# Designing a minibinder for a putative lumazine-binding protein

Target, a putative lumazine-binding protein from Pseudomonadota: MNEIQTIATAINGYFDLMYEADDSRFPDVFHEASLIHGLREGKLTAWSASEFRDVMRNRPSPASLKSPRDQEILSIEHTLPDLASAKVRVRIGQIGFLDHLTYHRVDGKWLVTSKAFHVAQIFPTGS

Starting binder, 84 residues: MNVVFENAEKIKIGEFTAQILTLEQKSEVNFVATYRVERNGKVVEIPVRIGLEKRLAKDVTQEQLEALAEHFLPFEIFEYKKEQ

Folding the sequences together gives this model.
């Protein structure tokens, strides 16, 4: 499997985690040192991997709510042997997010080391 | 938009219970949902601030704003928890 295919597989694992919120899979997707950033009302907030994991543990997953699943890889850039980035969109309930993901290959495994997200779309009720 | 909720459903977020109290529009693009949040008998009001791009804000519904607020509420609760 070439490196772009391997990174795409890691991104599909990210999509599965966002949809299923299976806590046991969190370390397969995010490095423990990763940071998550988002803007809300112009304020930049930063969450550690453990904080983001705690949020996921404490709310119903999109899968449990039978939410529509809608996701797409917009781009993958493999820039150095152990460094890559991806732009993706992912639906969580009625919210469409645009994510910028930084990946590092750590011990042979492509893990998210940075996530920056923004609300990009709001889906109609019942769609 | 300015909404006051009388009998909103309580939701569980870890050890906390939350119930939306109000949803207020602060500007063309900025909204605040205020929640009553309770843990072990201690009660606090936590604002969830929502800023949307103009193209999204002009057509957003109350139901969609509630969904956005509920999505971000756990992050605001965990920020509050860190300050304790």
């Amino acid at each position: 499997m070439n490196e772009i295919q391997t990174i795409a597989t890691a991104i599909n694992g990210y999509f599965d985690l966002m949809y299923e919120a299976d806590d046991s899979r969190f370390p397969d997707v995010f490095h423990e040192a990763s940071l998550i950033h988002g803007l809300r009302e112009g304020k930049l907030t930063a969450w550690s991997a453990s904080e983001f994991r705690d949020v996921m543990r404490n709310r119903p997953s999109p899968a449990s709510l039978k939410s529509p699943r809608d996701q797409e890889i917009l781009s993958i850039e493999h820039t150095l042997p152990d460094l890559a980035s991806a732009k993706v969109r992912v639906r969580i309930g009625q919210i469409g997010f645009l994510d910028h993901l930084t990946y590092h290959r750590v011990d042979g495994k492509w893990l998210v080391t940075s996530k920056a997200f923004h609300v990009a779309q709001i889906f109609p009720t019942g769609s | 938009m300015n909404v006051v909720f009388e009998n909103a459903e309580k939701i569980k977020i870890g050890e906390f219970t939350a119930q939306i109290l109000t949803l207020e529009q602060k500007s063309e693009v900025n909204f605040v949902a205020t929640y009553r949040v309770e843990r072990n008998g201690k009660v606090v009001e936590i604002p969830v601030r929502i800023g949307l791009e103009k193209r999204l804000a002009k057509d957003v519904t109350q139901e969609q704003l509630e969904a956005l607020a509920e999505h971000f509420l756990p992050f605001e609760i965990f920020e509050y928890k860190k300050e304790q």

The target's site includes a helical stretch (E51, F52, D54, V55, N58), strands (R40, W47, I92, I95, F97 and F117 through I122) and loops (E41, R59, Q94 and F123 through T125). The binder meets it mostly through helix 2, with further contacts from helix 1, strands and loops.

Every structure and outcome here is computed, and nothing was measured. Each trial makes substitutions in the binder and compares the result with the running best, which at first is the starting design.

## Trial 1: Q62E

Problem: Does predicted binding survive Q62E intact?

Solution: Yes, it is essentially unchanged. Binder position 62 lies in helix 2, and neither glutamine nor glutamate makes a lasting contact with the target, so the added charge has no evident partner. The starting design remains the running best.

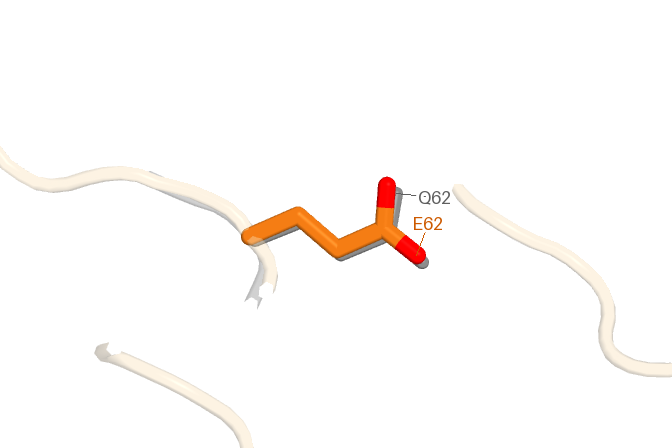
Q62E, with the old side chain gray and the new one orange; target residues, blue in these close-ups, are too distant to be drawn here. Each close-up shows one of several predicted models, with close polar atoms joined by dashes; the discussion ignores those that don't recur across predictions.

## Trial 2: K12R, I13V, L52V

Problem: Is the K12R, I13V, L52V variant predicted to be at least as good as the running best?

Solution: No, it falls far short and cannot be placed reliably on the target. Binder K12 and I13, in strand 2, only graze target N58, while loop residue L52 rests against target I122. A shorter valine might lose that hydrophobic contact, but any of the three substitutions could be responsible.

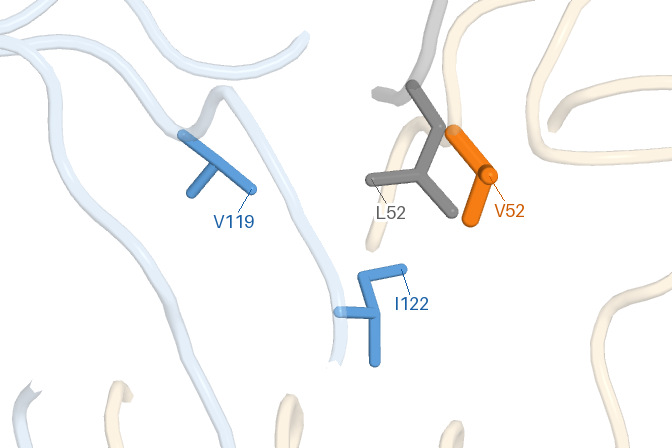
L52V with target V119 and I122.

## Trial 3: F75N

Problem: Does F75N strengthen or weaken the modelled complex?

Solution: It weakens it greatly. Binder F75, in helix 2, nestles against target W47, F52 and V55, whereas asparagine reaches only W47. Nearby, binder F78 shifts from target N58 toward E51. A small polar amide probably cannot replace a broad ring on this hydrophobic patch.

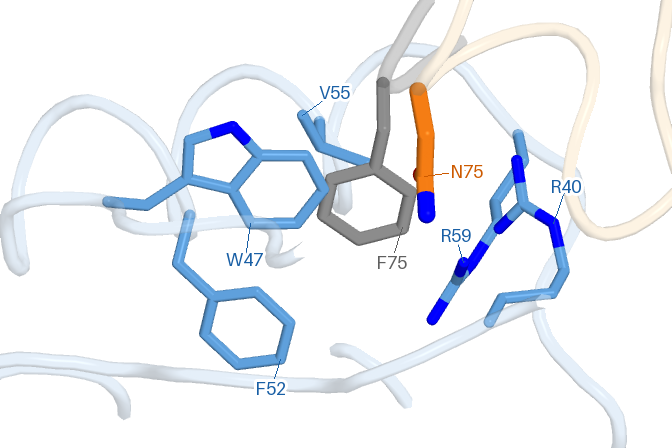
F75N with target R40, W47, F52, V55 and R59.

## Trial 4: R49K, F72L, P74N

Problem: Does predicted binding survive R49K, F72L and P74N intact?

Solution: No, it drops sharply, and no dependable binding arrangement emerges. Binder R49, in strand 5, forms a salt bridge with target E41. In helix 2, F72 lies against target R40, F97, F117 and V119, while P74 skims V55 and R59. Lysine keeps the charge, so losing the F72 ring is a plausible cause, though an unproven one.

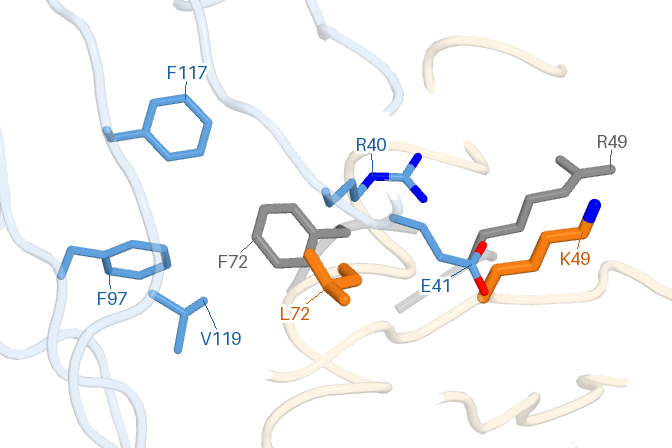
F72L and R49K with target R40, E41, F97, F117 and V119.

## Trial 5: K12S, R55M, F72Y

Problem: Is the K12S, R55M, F72Y variant expected to match or beat the running best?

Solution: No, it falls well short. Binder position 12 still brushes target N58. In helix 1, methionine cannot make R55's hydrogen bond to the backbone of target A120. Y72 keeps target R40 and F117 but loses F97 and V119, and binder L68 loses target I122. The hydroxyl may suit this nonpolar surface poorly, but its effect cannot be separated from the lost hydrogen bond.

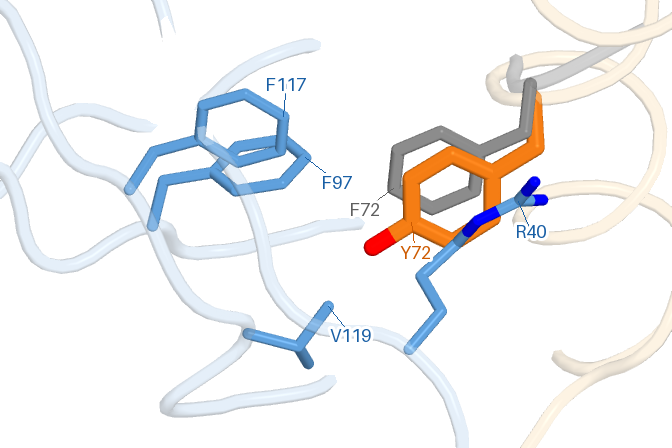
F72Y with target R40, F97, F117 and V119.

## Trial 6: G51F, F75Q, K82R

Problem: Do G51F, F75Q and K82R strengthen or weaken the predicted complex?

Solution: They weaken it severely, leaving the binder's placement uncertain. Binder G51, in strand 5, sits just within reach of target E41, and K82, in helix 2, pairs with target E51. Glutamine at binder position 75 puts another amide in place of the ring, which fits trial 3, although a bulky residue replacing glycine could also hurt.

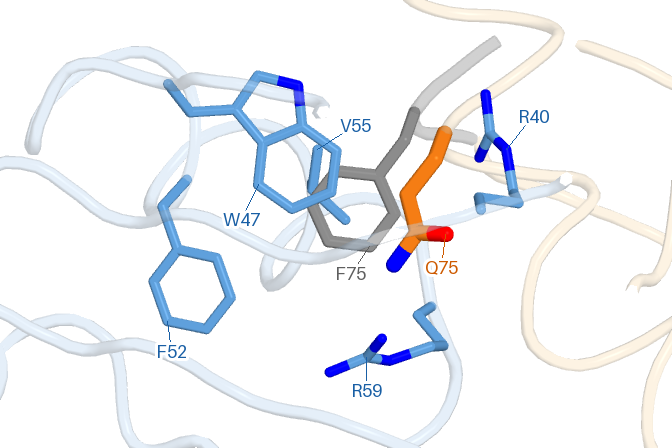
F75Q with target R40, W47, F52, V55 and R59.

## Trial 7: G51S, L56P, E76D

Problem: Does modelled binding survive G51S, L56P and E76D intact?

Solution: No, it weakens greatly, with no trustworthy model of the complex. Binder L56 touches target A120, and E76, in helix 2, forms a salt bridge with target R40. Proline could disrupt helix 1 at position 56, aspartate may be too short for the bridge, and serine restricts the backbone more than G51 does. None is tested alone.

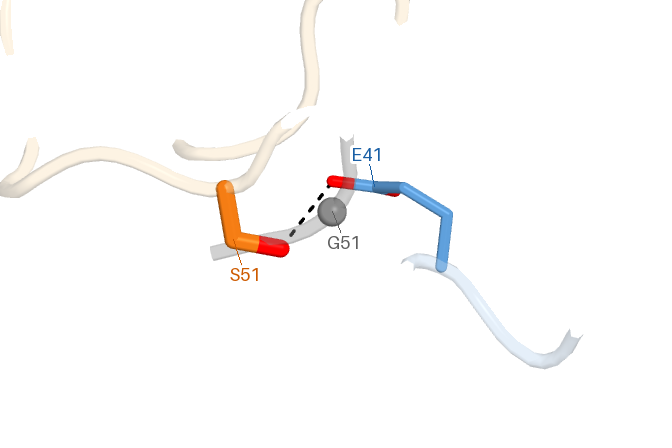
G51S with target E41.

## Trial 8: E6D

Problem: Is the E6D variant predicted to be at least as good as the running best?

Solution: Yes, it roughly matches it. This binder loop position keeps its negative charge and engages the target in neither form. With no gain, the starting design stays in place.

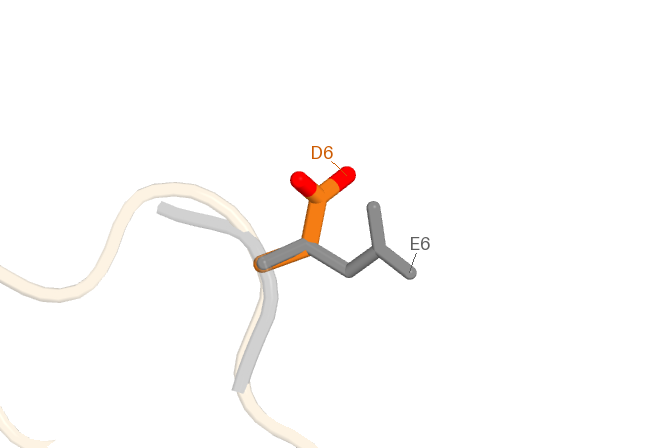
E6D, with no target residue near enough to draw.

## Trial 9: L52A, F72Y, F75W

Problem: Do L52A, F72Y and F75W strengthen or weaken the computed complex?

Solution: They weaken it greatly, and the binder finds no convincing position. Alanine trims the side chain that meets target I122, while both central phenylalanines of helix 2 become larger rings with polar groups. Keeping these positions aromatic is not enough in this combination, perhaps because their exact shape matters.

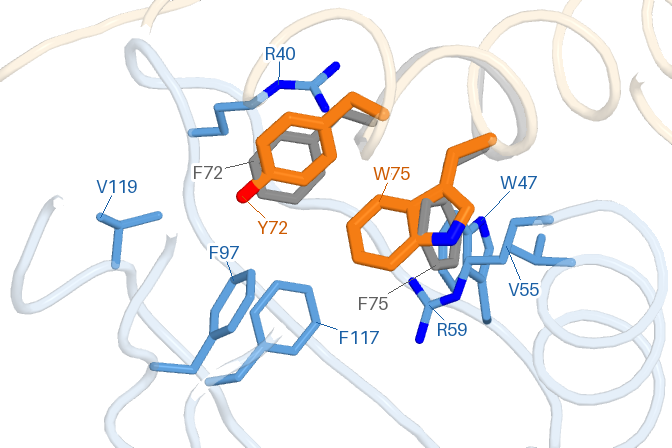
F75W and F72Y with target R40, W47, V55, R59, F97, F117 and V119.

## Trial 10: R49N, L52D, F75R

Problem: Does predicted binding survive R49N, L52D and F75R intact?

Solution: No, it falls steeply, and the binding geometry is unresolved. Asparagine removes the charge that pairs with target E41. The other substitutions put charges where binder L52 meets target I122 and binder F75 meets the W47 patch. Burying charge against nonpolar side chains is usually costly, so several penalties may add up.

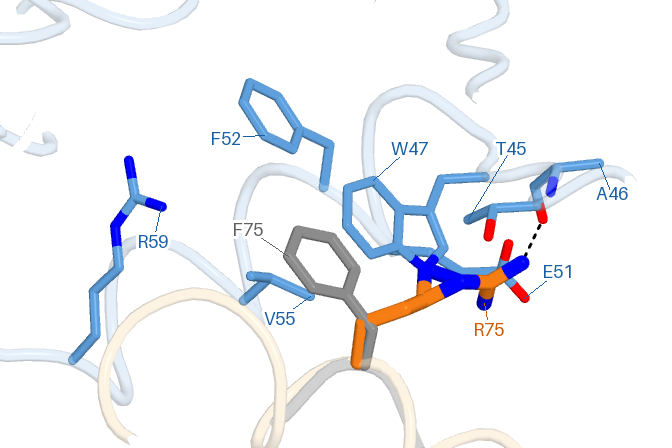
F75R with target T45, A46, W47, E51, F52, V55 and R59.

## Trial 11: E6D, Q62E, F78V

Problem: Is the E6D, Q62E, F78V variant expected to match or beat the running best?

Solution: Yes, it surpasses it and becomes the new running best. Binder D6 and E62 remain clear of the target. In helix 2, F78 lies against target D54, V55 and N58, whereas V78 meets E51, and binder F72 loses touch with target R40.

Since E6D and Q62E are each neutral alone, F78V is the likeliest contributor, though it is not tried by itself. A smaller side chain may fit this largely polar edge more easily.

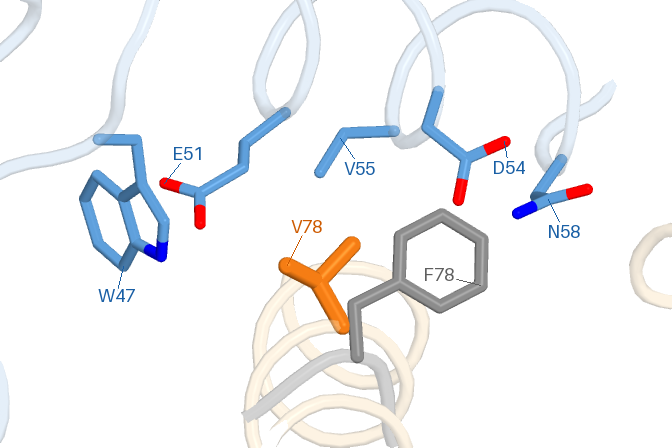
F78V with target W47, E51, D54, V55 and N58.

## Trial 12: E83K

Problem: Does E83K strengthen or weaken the modelled complex?

Solution: It strengthens it, and E83K is carried forward. Binder position 83, at the end of helix 2, has no persistent target contact before or after, so contacts do not explain the gain. A positive charge may suit the helix's C-terminal end, or the nearby acidic target surface around E51 and D54.

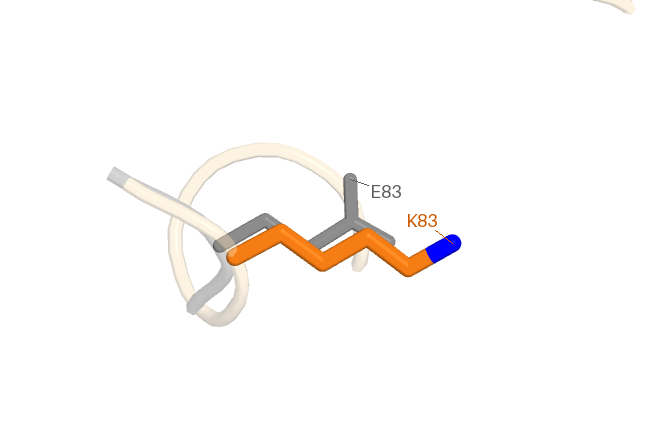
E83K, with no target residue near enough to draw.

## Trial 13: E53L, L56A, P74Y

Problem: Does predicted binding survive E53L, L56A and P74Y intact?

Solution: No, it weakens greatly. Binder loop position 53 loses target H118, and alanine gives up L56's light contact with target V119 through I122. Y74 leaves target V55 for N58, R59 and P60.

Binder F72 regains target R40 and V78 reaches target V55, but binder R55 loses its hydrogen bond to target A120, and A67 parts from target Q94. These losses appear to outweigh the new contacts.

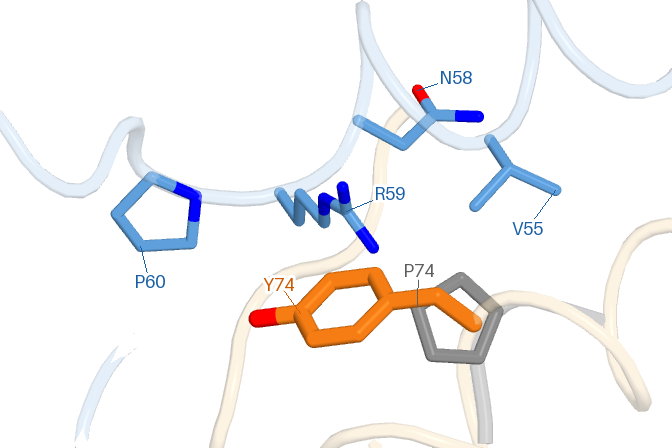
P74Y with target V55, N58, R59 and P60.

## Trial 14: L56Y, P74L

Problem: Is the L56Y, P74L variant predicted to be at least as good as the running best?

Solution: No, it falls far short. Binder Y56 leans on target I122 and hydrogen-bonds to its backbone, while L74 adds target R59 to V55. Binder R49 and G51 also gain backbone hydrogen bonds to target R40 and E41, respectively.

However, binder R49 loses its salt bridge and approaches the like-charged target K43. Binder R55 loses target A120, and Q64 loses target I122. The new contacts seem to come at the cost of shifting the whole binder.

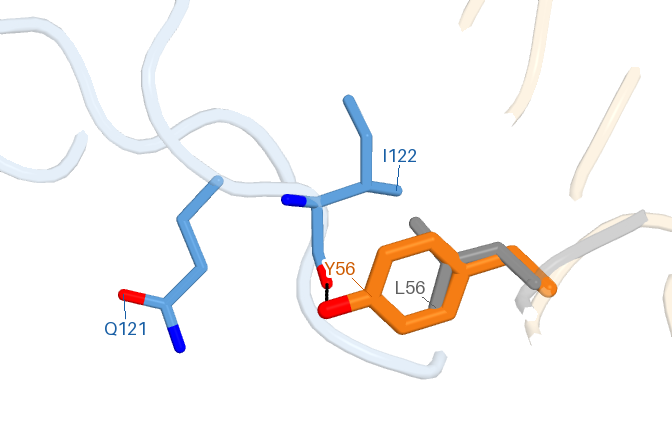
L56Y with target Q121 and I122, the old binder overlaid on the new pose.

## Trial 15: E15D

Problem: Does E15D strengthen or weaken the predicted complex?

Solution: It does neither to any clear degree. Both acidic residues at this binder loop position stay free of the target, much as with E6D. The substitution is not kept.

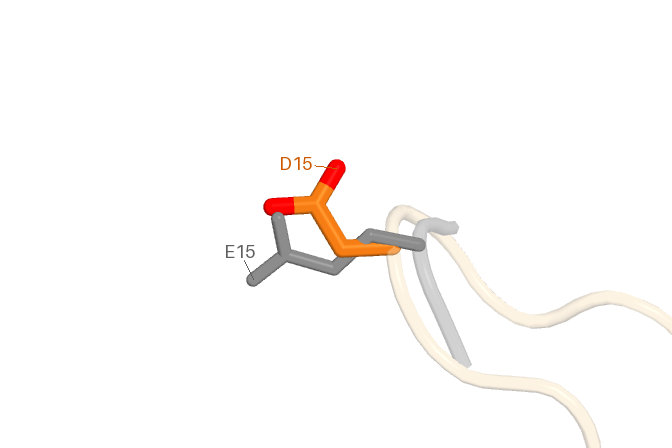
E15D, with no target residue near enough to draw.

## Trial 16: R49Y, P74F, K81L

Problem: Does computed binding survive R49Y, P74F and K81L intact?

Solution: No, it declines sharply. Binder Y49 still touches target E41 but cannot form the salt bridge, and L81, in helix 2, gives up K81's bridge to target D54. F74 spreads across target D54, V55 and N58, and binder G14 gains a backbone hydrogen bond to N58. These gains may not repay the lost charge pairs, or replacing proline may itself be costly.

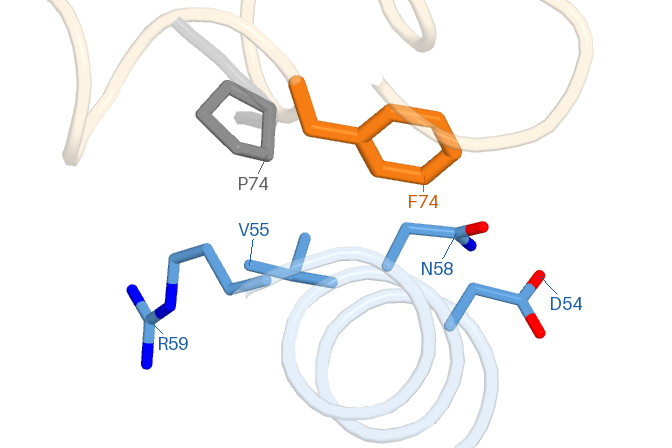
P74F with target D54, V55, N58 and R59.

## Trial 17: V37A, E76Y

Problem: Is the V37A, E76Y variant expected to match or beat the running best?

Solution: Yes, it surpasses it, and both substitutions are carried forward. Binder position 37, in strand 4, stays off the target. Y76 replaces the salt bridge to target R40 with a hydrogen bond and close contact, a pairing that suits tyrosine and arginine. Binder E79 takes over the bridge, and V78 adds target D54 and V55. This rearrangement plausibly explains the gain, but V37A may contribute through the binder's fold.

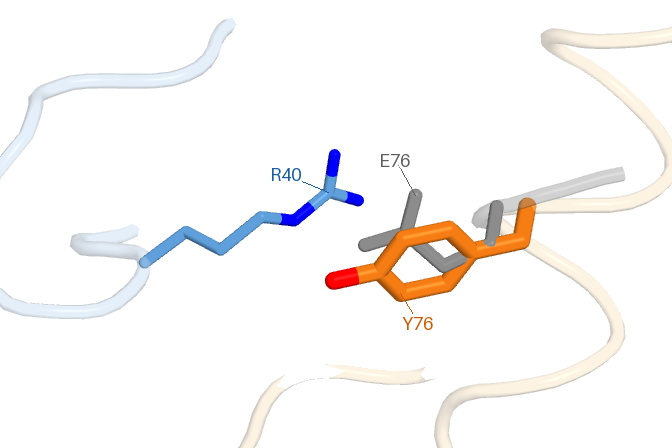
E76Y with target R40.

## Trial 18: L56Q

Problem: Does L56Q strengthen or weaken the modelled complex?

Solution: It weakens it greatly. Binder L56 now rests against target I122, whereas glutamine only skims V119 and A120, and binder R55 loses its hydrogen bond to A120. That bond also disappears in the variants carrying alanine or tyrosine here, suggesting that leucine's shape helps seat helix 1.

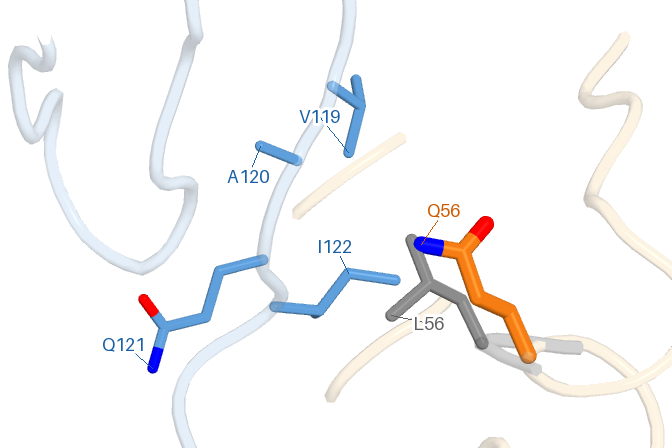
L56Q with target V119, A120, Q121 and I122.

## The final design

The best design overall comes from trial 17 and carries E6D, V37A, Q62E, E76Y, F78V and E83K. It is predicted to bind far better than the starting design, with a confidently modelled interface.

Final binder: MNVVFDNAEKIKIGEFTAQILTLEQKSEVNFVATYRAERNGKVVEIPVRIGLEKRLAKDVTEEQLEALAEHFLPFYIVEYKKKQ

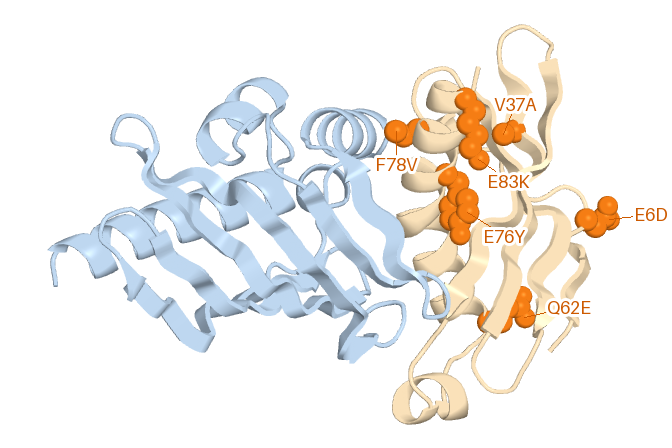
The final complex, with the target pale blue, the binder pale orange and the side chains that differ from the start as orange spheres.

## What this target wants

The predictions favor a hydrophobic center on binder helix 2. F75 covers target W47, F52 and V55, and F72 covers target F97, F117 and V119. Binder L68 and H71 extend this surface around target I95, although neither is varied. Phenylalanine is best supported at position 75, since it is changed alone. The evidence at 72 comes only from combinations.

Along the target strand bearing A120 and I122, the models favor leucine at binder position 56, with R55 bonding to the target backbone and L52 against I122. At the rim they favor complementary charges: binder E79 with target R40, K81 with target D54 and K82 with target E51, plus R49 near target E41. Tyrosine at 76, a compact valine at 78 and lysine at 83 accompany the predicted gains.

The predictions argue against polar or charged replacements for the central rings and against disturbing L56. Every variant that replaces binder P74 also fares poorly, though always alongside other substitutions. New contacts are no assurance of better predicted binding when they displace established ones.